A nanobody against a helical face of an ECF sigma factor

A tryptophan is the most distinctive residue of the site considered here, on an RNA polymerase sigma-70 factor of the ECF subfamily from the Terrabacteria group. Such factors direct bacterial RNA polymerase to particular promoters. All structures below are computed, and each change in binding reflects how a prediction rates the variant's interface, with nothing measured.

Target sequence: MNEKKAIKALKRGNTDALEWLIERYAGYVNTIIYNIIGYAMAVPDIEEVVSDVFLALWDNAVKVEPDKLKAYLGSIARNKAKNKLRELVKETPIEENMILISAGTPESTVLANEQTAHVKSAILAMELPDREIFLRHYYYYQGVSKIAEEMDMNVSTVKTHLARGRQKLKSILQ

Starting nanobody: DVQLQASGGGSVQAGGSLRLSCVASQNISSLVAIGWYRQVPGSQRERVALILKKLITYAGSVEGRFTISRDNAKNSIYLQMNNLKPEDSAVYYCRAYSRGSYWGQGTQVTVSS

Structure prediction before any mutation:
């Protein structure tokens, strides 16, 4: 079995082709999801999103171009991980369950886990509007202009909150 | 088309155990995925456990307490539920995935404190 044959078989409804693709790509998919939500969510939540990615691949197999499978899987993985975080923000108080992972490298995982938990706690302890601004900017990757628009604030005000909040975080995390 | 029949619900005190069963009309080894979902009135169905080919996954709220398994010879999927909590009370559904997805009839689980 090779990737081109597996994609062709997948389009015909062959479930063994899906298993072959899972074996090949589950690690790649897991890494993407972990980098987005793994800091803030437990391993079972990550694994659930991994399974959702491959179910989506199964459901949308006819759309897959043979040369673009890896990119397609990456796109699904990023979208589902981000949606998972949005649902948590919507359903639970920000200060307890706000979950977002900044993009990072694998070699920083151990240090990132300890400092990341510290940073998360500090951000979740911020007063509004700072808590929301920081989550949007650093965890949701929103630009300052988009934050200002959606929170009905001036761009300069958002920048000031970010600057002052960064100084607060620096002093807390020392 | 896949027909599913779930059973094994009932009432139990907190800390107790139940085992749900789901019998499929189609050979379960030929399906892409089979799982268990639950629904509390007024909420959306949530996935509890899934077998997707060789991948087995659980919702974080049940991890370590629930175990999904299958018996290909009996064409059956099971959910062993241990250390049950009142928040596990729900209607439980099995679901199969092939070219579409199919739901079984629900079975009520009630956990009293």
């Amino acid at each position: 079995m090779n990737e081109k044959k597996a994609i062709k078989a997948l389009k015909r409804g062959n479930t063994d082709a899906l298993e072959w693709l899972i074996e090949r790509y589950a690690g790649y998919v897991n890494t993407i999801i972990y980098n987005i939500i793994g800091y803030a969510m437990a391993v079972p939540d990550i694994e659930e999103v991994v399974s959702d990615v491959f179910l989506a691949l199964w459901d949308n197999a006819v759309k897959v171009e043979p040369d673009k499978l890896k990119a397609y899987l990456g796109s699904i993985a990023r979208n589902k991980a981000k949606n998972k975080l949005r649902e948590l923000v919507k359903e639970t108080p920000i200060e307890e369950n706000m979950i977002l992972i900044s993009a990072g490298t694998p070699e920083s995982t151990v240090l990132a886990n300890e400092q990341t938990a510290h940073v998360k706690s500090a951000i979740l302890a911020m007063e509004l509007p700072d808590r929301e601004i920081f989550l949007r900017h650093y965890y949701y990757y929103q630009g300052v202009s988009k934050i200002a628009e959606e929170m009905d604030m001036n761009v300069s005000t958002v920048k000031t909150h970010l600057a002052r909040g960064r100084q607060k975080l620096k002093s807390i995390l020392q | 088309d896949v027909q599913l029949q779930a059973s094994g619900g009932g009432s139990v005190q907190a800390g107790g155990s139940l085992r749900l069963s789901c019998v499929a009309s189609q050979n379960i080894s030929s399906l892409v995925a089979i799982g268990w979902y639950r629904q509390v009135p007024g909420s959306q169905r949530e996935r509890v456990a899934l077998i997707l080919k060789k991948l087995i996954t659980y919702a974080g709220s049940v991890e370590g307490r629930f175990t999904i398994s299958r018996d290909n010879a009996k064409n059956s999927i099971y959910l062993q539920m241990n250390n049950l909590k009142p928040e596990d009370s729900a209607v439980y559904y099995c679901r199969a995935y092939s070219r579409g997805s199919y739901w079984g009839q629900g079975t009520q689980v009630t956990v009293s404190s």

Residues are numbered sequentially along each chain, without an antibody numbering scheme. The tryptophan, W58, belongs to a largely helical surface on which the target's nonpolar L18, I22, F54 and L55 are accompanied by acidic residues, including D16, E19, E48, D52 and D59. In the starting model, the binder's V32 rests on target T15 and W58, its L52 on I22, S51 and L55, and its Y97 on L55. The binder's R47, K53 and K54 form salt bridges with the acidic residues. Every replacement is made in the binder, and each step starts from the best design so far, called the working design.

1. Introducing V32→M/Y97→M is predicted to lower binding to the target sharply. Beforehand, V32 in CDR1 lies against target T15 and W58, and Y97 in CDR3 covers target L55. With flexible methionines replacing a compact branched side chain and a flat ring, the model finds no reliable placement for the nanobody. There are thus no new contacts to interpret, and neither replacement can be singled out. The starting sequence remains the working design.

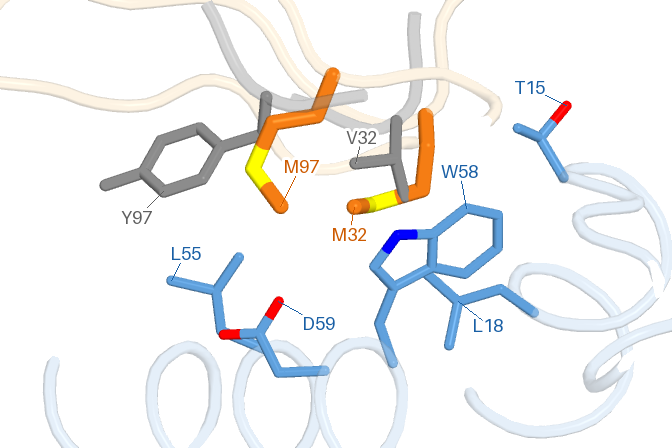
V32→M/Y97→M near target T15, L55 and W58, with old side chains in gray, new ones in orange and target residues in blue. These views use one predicted model apiece and draw its polar contacts as dashes; the description keeps to bonds found in a majority of the models.

2. For L52→F/L55→V, the computed consequence for complex formation is a large loss. Both binder leucines belong to CDR2: L52 sits against target I22, S51 and L55, while the binder's own L55 also touches I22. The variant has no dependable bound arrangement. Enlarging one side chain while shortening the other may spoil their joint fit around I22, even though both remain hydrophobic. The pair is discarded.

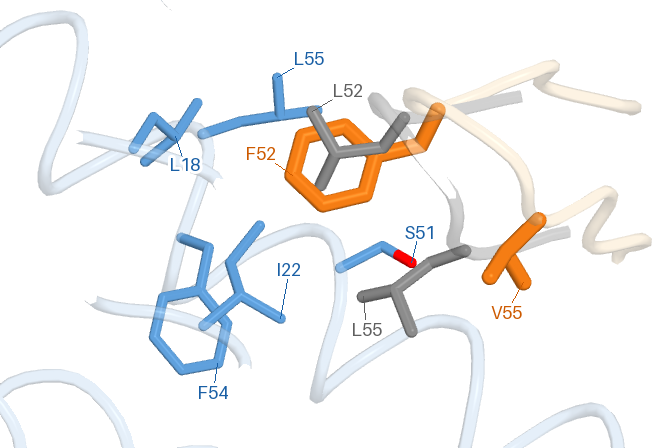
L52→F/L55→V beside target I22, S51, F54 and L55.

3. Upon L55→M, the modelled complex forms more readily. The binder's leucine reaches only target I22, whereas methionine keeps that contact and extends to V50 and S51. Its longer, unbranched chain probably fills the space between these residues more completely while preserving nonpolar character. Because the replacement is made alone, the gain can be assigned to it, and M55 enters the working design.

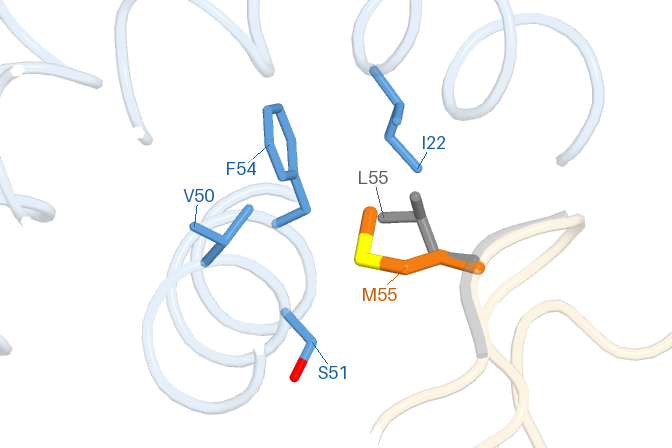
L55→M among target I22, V50, S51 and F54.

4. Judged against the working design, A33→D/Y97→F confers greatly diminished predicted binding. Position 33 in CDR1 only grazes target L55, whether as alanine or aspartate. The ring at position 97 shifts from target L55 to W58 on becoming phenylalanine. Elsewhere, binder V32 loses its contact with T15, and binder R47 its hydrogen bond to S51. A carboxylate beside a leucine on an acidic surface is a plausible liability, but its effect cannot be separated from the loss of the tyrosine hydroxyl. Neither replacement is kept.

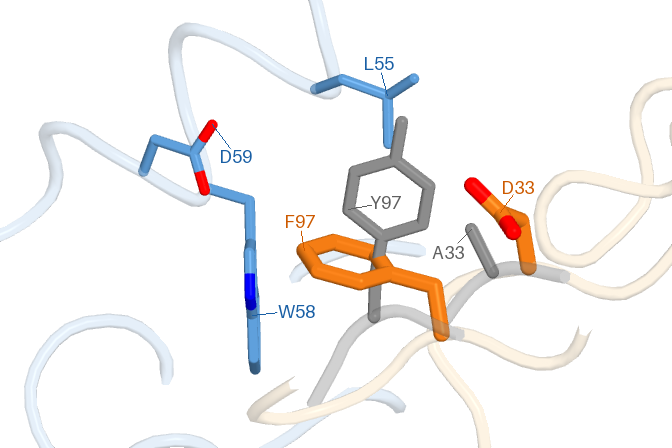
A33→D/Y97→F with target L55, W58 and D59.

5. Introducing K54→V is expected to weaken binding. This CDR2 lysine lies along target E19 and makes a backbone hydrogen bond to it. Valine preserves the side-by-side contact but loses the hydrogen bond, and a salt bridge gained between binder R47 and target E48 does not compensate. A β-branched residue may alter the local backbone, and removing a positive charge is unlikely to suit the neighbouring glutamate. K54 stays.

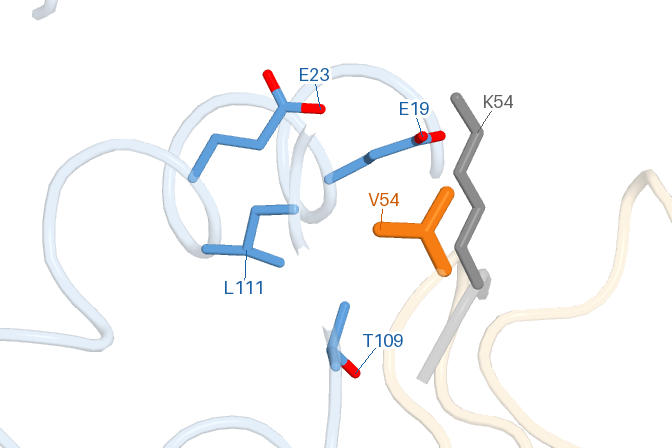
K54→V near target E19 and E23.

6. The predicted consequence of V32→F is a large loss in complex formation. Valine fits against target T15 and W58, but with phenylalanine the nanobody cannot be positioned with any confidence. An aromatic ring might seem a natural partner for tryptophan, yet this single replacement suggests that the space beside W58 accommodates a broad, rigid side chain poorly. The working design is unchanged.

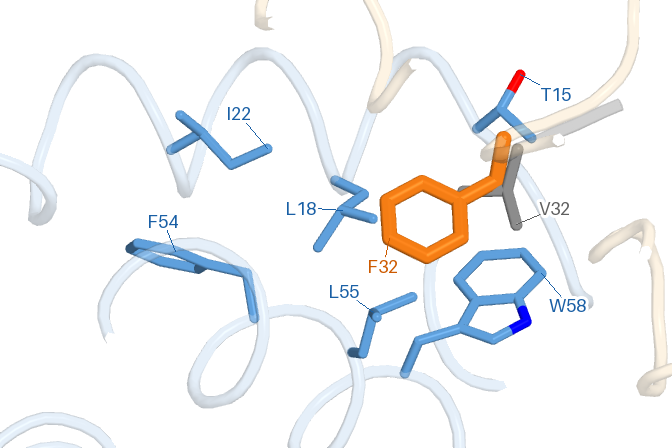
V32→F facing target T15, L18, L55 and W58.

7. Upon V32→M/K54→G, the complex is predicted to form less readily. Methionine retains valine's contacts with target T15 and W58 and also reaches L18 and L55. Glycine, however, gives up both the packing and the backbone hydrogen bond to target E19, and has no persistent contact of its own. In light of step 5, removal of the lysine is the likelier cost, although the contribution of M32 is not isolated. The pair is set aside.

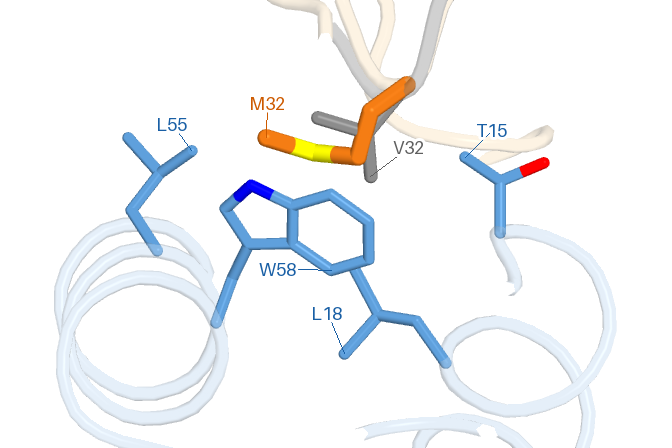
V32→M with target T15, L18, L55 and W58.

8. Relative to the working design, Y97→W confers diminished binding in the model. Tryptophan rests on target L55 just as tyrosine does, so the larger ring finds no additional partner. The contacts do not explain the decline, but extra aromatic surface evidently brings no advantage here. Y97 is retained.

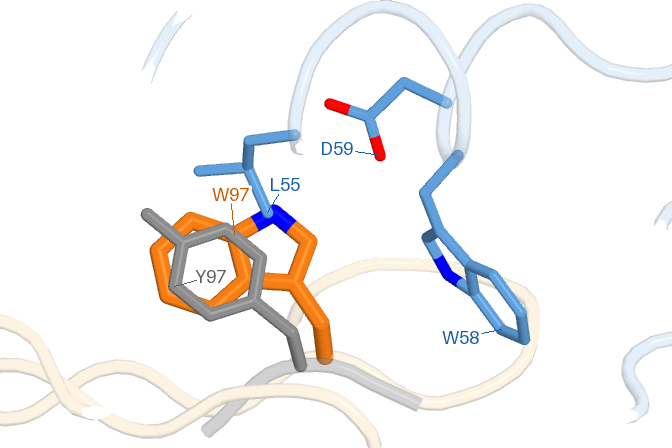
Y97→W beside target L55, W58 and D59.

9. Introducing V32→P/Y97→R is predicted to raise binding. Proline keeps the contacts with target T15 and W58. Arginine still lies on target L55 and adds a salt bridge to D59, while binder K53 gains a contact with L18. Arginine suits this boundary between nonpolar and acidic surface, since its aliphatic stem can cover the leucine while its charged tip meets the aspartate. The salt bridge is an attractive explanation, though proline may also help by stiffening CDR1. Both replacements join M55 in the working design.

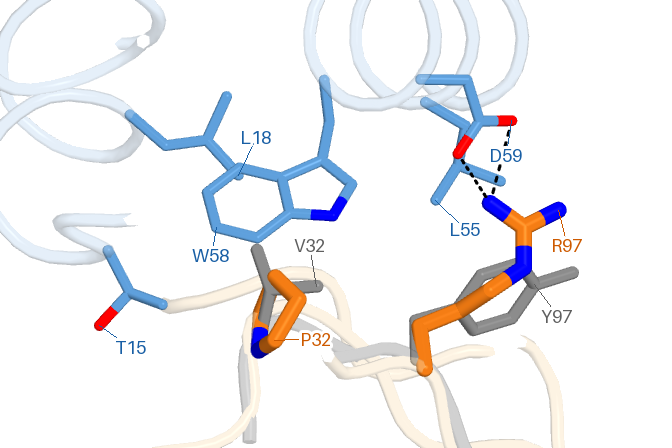
V32→P/Y97→R near target T15, L55, W58 and D59.

10. With P32→Y/Y58→V, computed complex formation suffers a large loss. Tyrosine at position 32 keeps target T15 and W58, reaches L18 and forms a hydrogen bond with W58. Binder position 58, in CDR2, merely brushes target P44 before and after. Meanwhile, binder L50 leaves target L55, and binder K53 leaves L18 and I22. The ring may win its local contacts by displacing CDR2, although the replacement at position 58 could equally disturb that loop. Neither is carried forward.

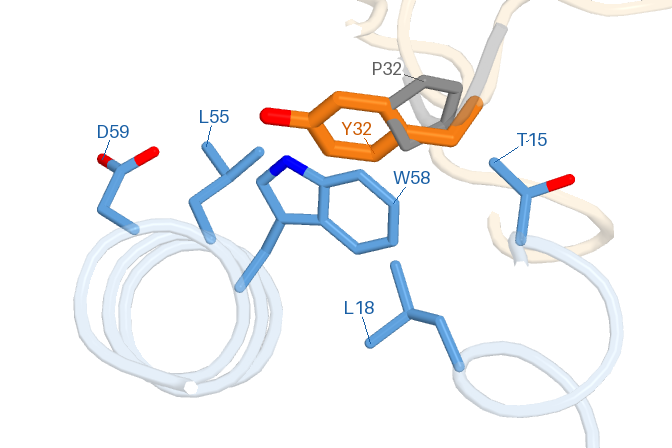
P32→Y among target T15, L18, L55 and W58.

11. Upon P32→N/L52→I, the modelled complex forms far less readily. In the working design, P32 touches target T15 and W58, and L52 nestles among target I22, S51, F54 and L55. The variant yields no trustworthy arrangement of the two chains. Asparagine brings a polar amide to a largely nonpolar spot, and isoleucine moves the side-chain branch closer to the backbone. Either could be responsible, and both are dropped.

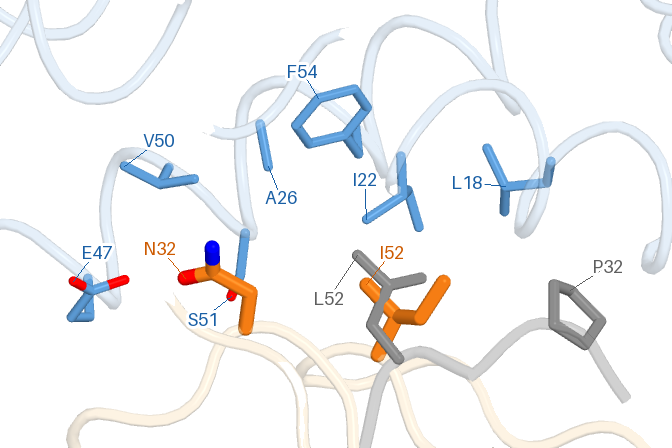
P32→N/L52→I with target L18, I22, S51 and F54.

12. Judged against the working design, K53→G confers weaker predicted binding. This CDR2 lysine makes a hydrogen bond to target T15 and stretches across T15, L18, E19 and I22. Glycine leaves only a faint contact with E19, and the neighbouring binder K54 loses its salt bridge to that glutamate. The lysine therefore appears to supply both packing and a polar anchor, and perhaps steadies its neighbour. It is kept.

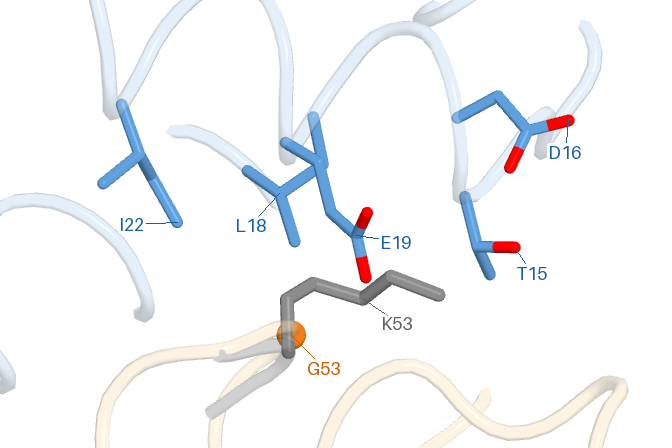
K53→G near target T15, D16, L18, E19 and I22.

13. Introducing P32→M/T57→V is expected to strengthen binding. Methionine extends proline's contacts with target T15 and W58 to L18 and L55. In CDR2, valine exchanges threonine's hydroxyl for a methyl group, keeping target E47 and E48 and adding S51. Binder S30 gains a backbone hydrogen bond to T15, and K53 a salt bridge to D16, while binder L50 and K53 lose contact with target L55 and L18, respectively. M32 thus seems to take over those leucines, now with K54 present, unlike in step 7. Credit cannot be divided between the replacements, and both enter the working design.

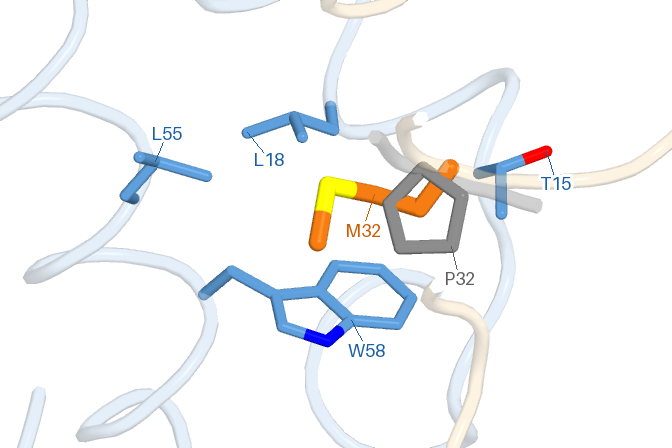
P32→M against target T15, L18, L55 and W58.

14. For S30→P/L52→F, the predicted outcome is a large loss in complex formation. S30 in CDR1 provides the backbone hydrogen bond to target T15, and L52 contacts target I22, S51 and L55. No credible bound structure emerges after the change. Proline restricts the backbone and lacks an amide hydrogen, while phenylalanine may crowd the leucine's site, as suspected in step 2. The effects are not separable, and the working design stands.

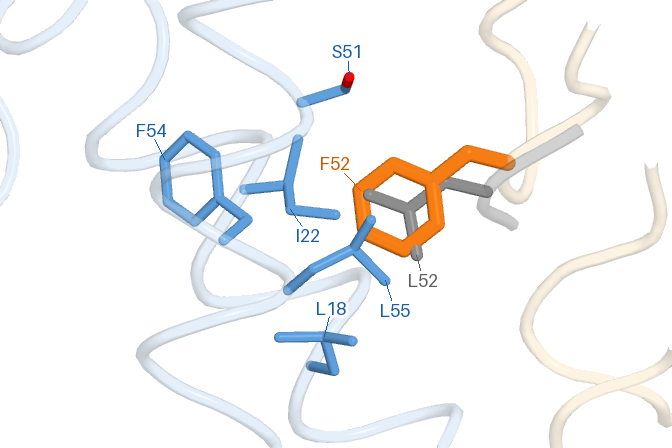
L52→F with target I22, S51, F54 and L55.

15. Upon M32→W/Y58→F, the complex forms much less readily in the prediction. Tryptophan touches the same target residues as methionine, namely T15, L18, L55 and W58. Binder position 58 stays marginal, skimming P44 and no longer E48. Binder K53 gains a salt bridge to E19, but S30 loses its hydrogen bond to T15, R47 its salt bridge to E48, and M55 its contact with V50. These scattered losses suggest that the bulky ring shifts the nanobody, though a role for F58 is not excluded. The pair is rejected.

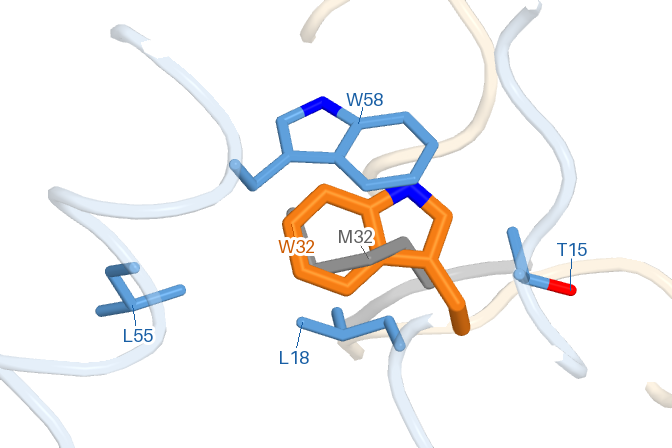
M32→W beside target T15, L18, L55 and W58.

16. Compared with the working design, L52→Y confers greatly diminished computed binding. The leucine's contacts with target I22, S51 and L55 give way to a model with no settled docking position. This replacement is made alone, and so supports the inference that the site is too closely fitted for an aromatic ring, with the hydroxyl a possible further burden. L52 remains.

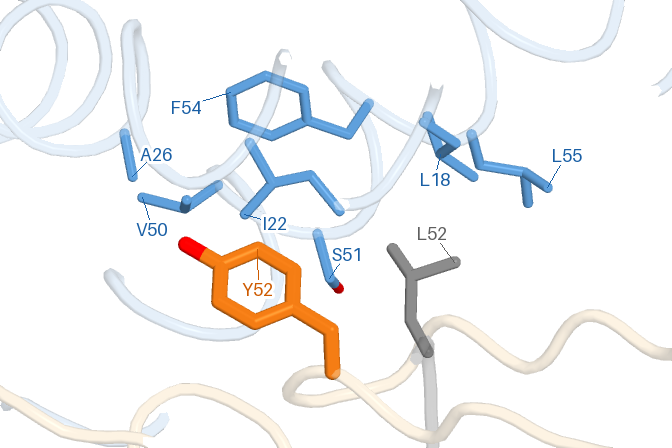
L52→Y among target I22, S51, F54 and L55.

17. Introducing K53→G/R99→A is predicted to lower binding sharply. Glycine forfeits the lysine's hydrogen bond to target T15, its salt bridge to D16 and its packing on T15, and scarcely reaches E19. Alanine in CDR3 removes the hydrogen bond from binder R99 to the backbone of target R12, and binder S30 also loses its bond to T15. The decline exceeds that in step 12, which suggests a contribution from R99, although the working design has changed in between. Both basic residues are retained.

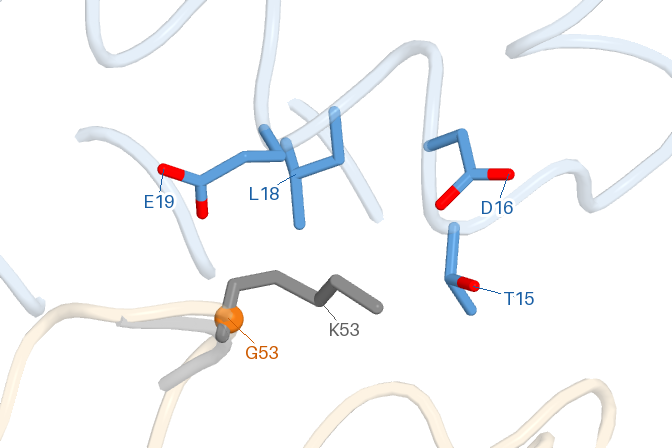
K53→G facing target T15, D16, L18 and E19.

The best design overall is that of step 13, which differs from the start by V32→M/L55→M/T57→V/Y97→R. Its modelled interface is confident, and its predicted binding is far better than that of the starting nanobody.

Final nanobody: DVQLQASGGGSVQAGGSLRLSCVASQNISSLMAIGWYRQVPGSQRERVALILKKMIVYAGSVEGRFTISRDNAKNSIYLQMNNLKPEDSAVYYCRARSRGSYWGQGTQVTVSS

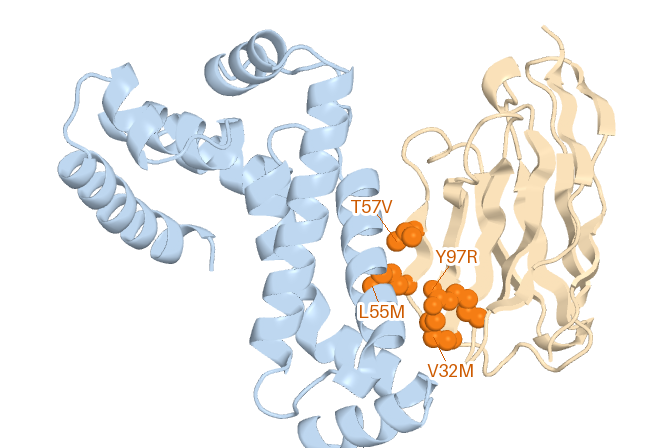
The whole final complex, with the target in pale blue, the binder in pale orange and the side chains that differ from the start as orange spheres.

Against this target, the predictions favor closely fitting, nonaromatic side chains on the hydrophobic centre of the site. Binder position 32 faces target T15, L18, L55 and W58, and carries methionine in the best design, with valine and proline also accommodated. Position 52 favors leucine against target I22, S51 and L55. Methionine at position 55, reaching I22, V50 and S51, is the one gain shown in isolation, while valine at position 57 accompanies a gain made jointly with M32.

Around this centre, the predictions favor long, basic side chains. Binder K53 engages target T15, D16 and E19, K54 engages E19 and E23, and R97 pairs with D59. The framework residue R47, never varied, bridges to E48 and D52, and R99 bonds to the backbone of R12. The models argue against aromatic rings at positions 32 and 52, tryptophan at position 97, and trimming either CDR2 lysine to a small neutral residue. Added local contacts are no assurance of better predicted binding when contacts elsewhere in the interface are lost.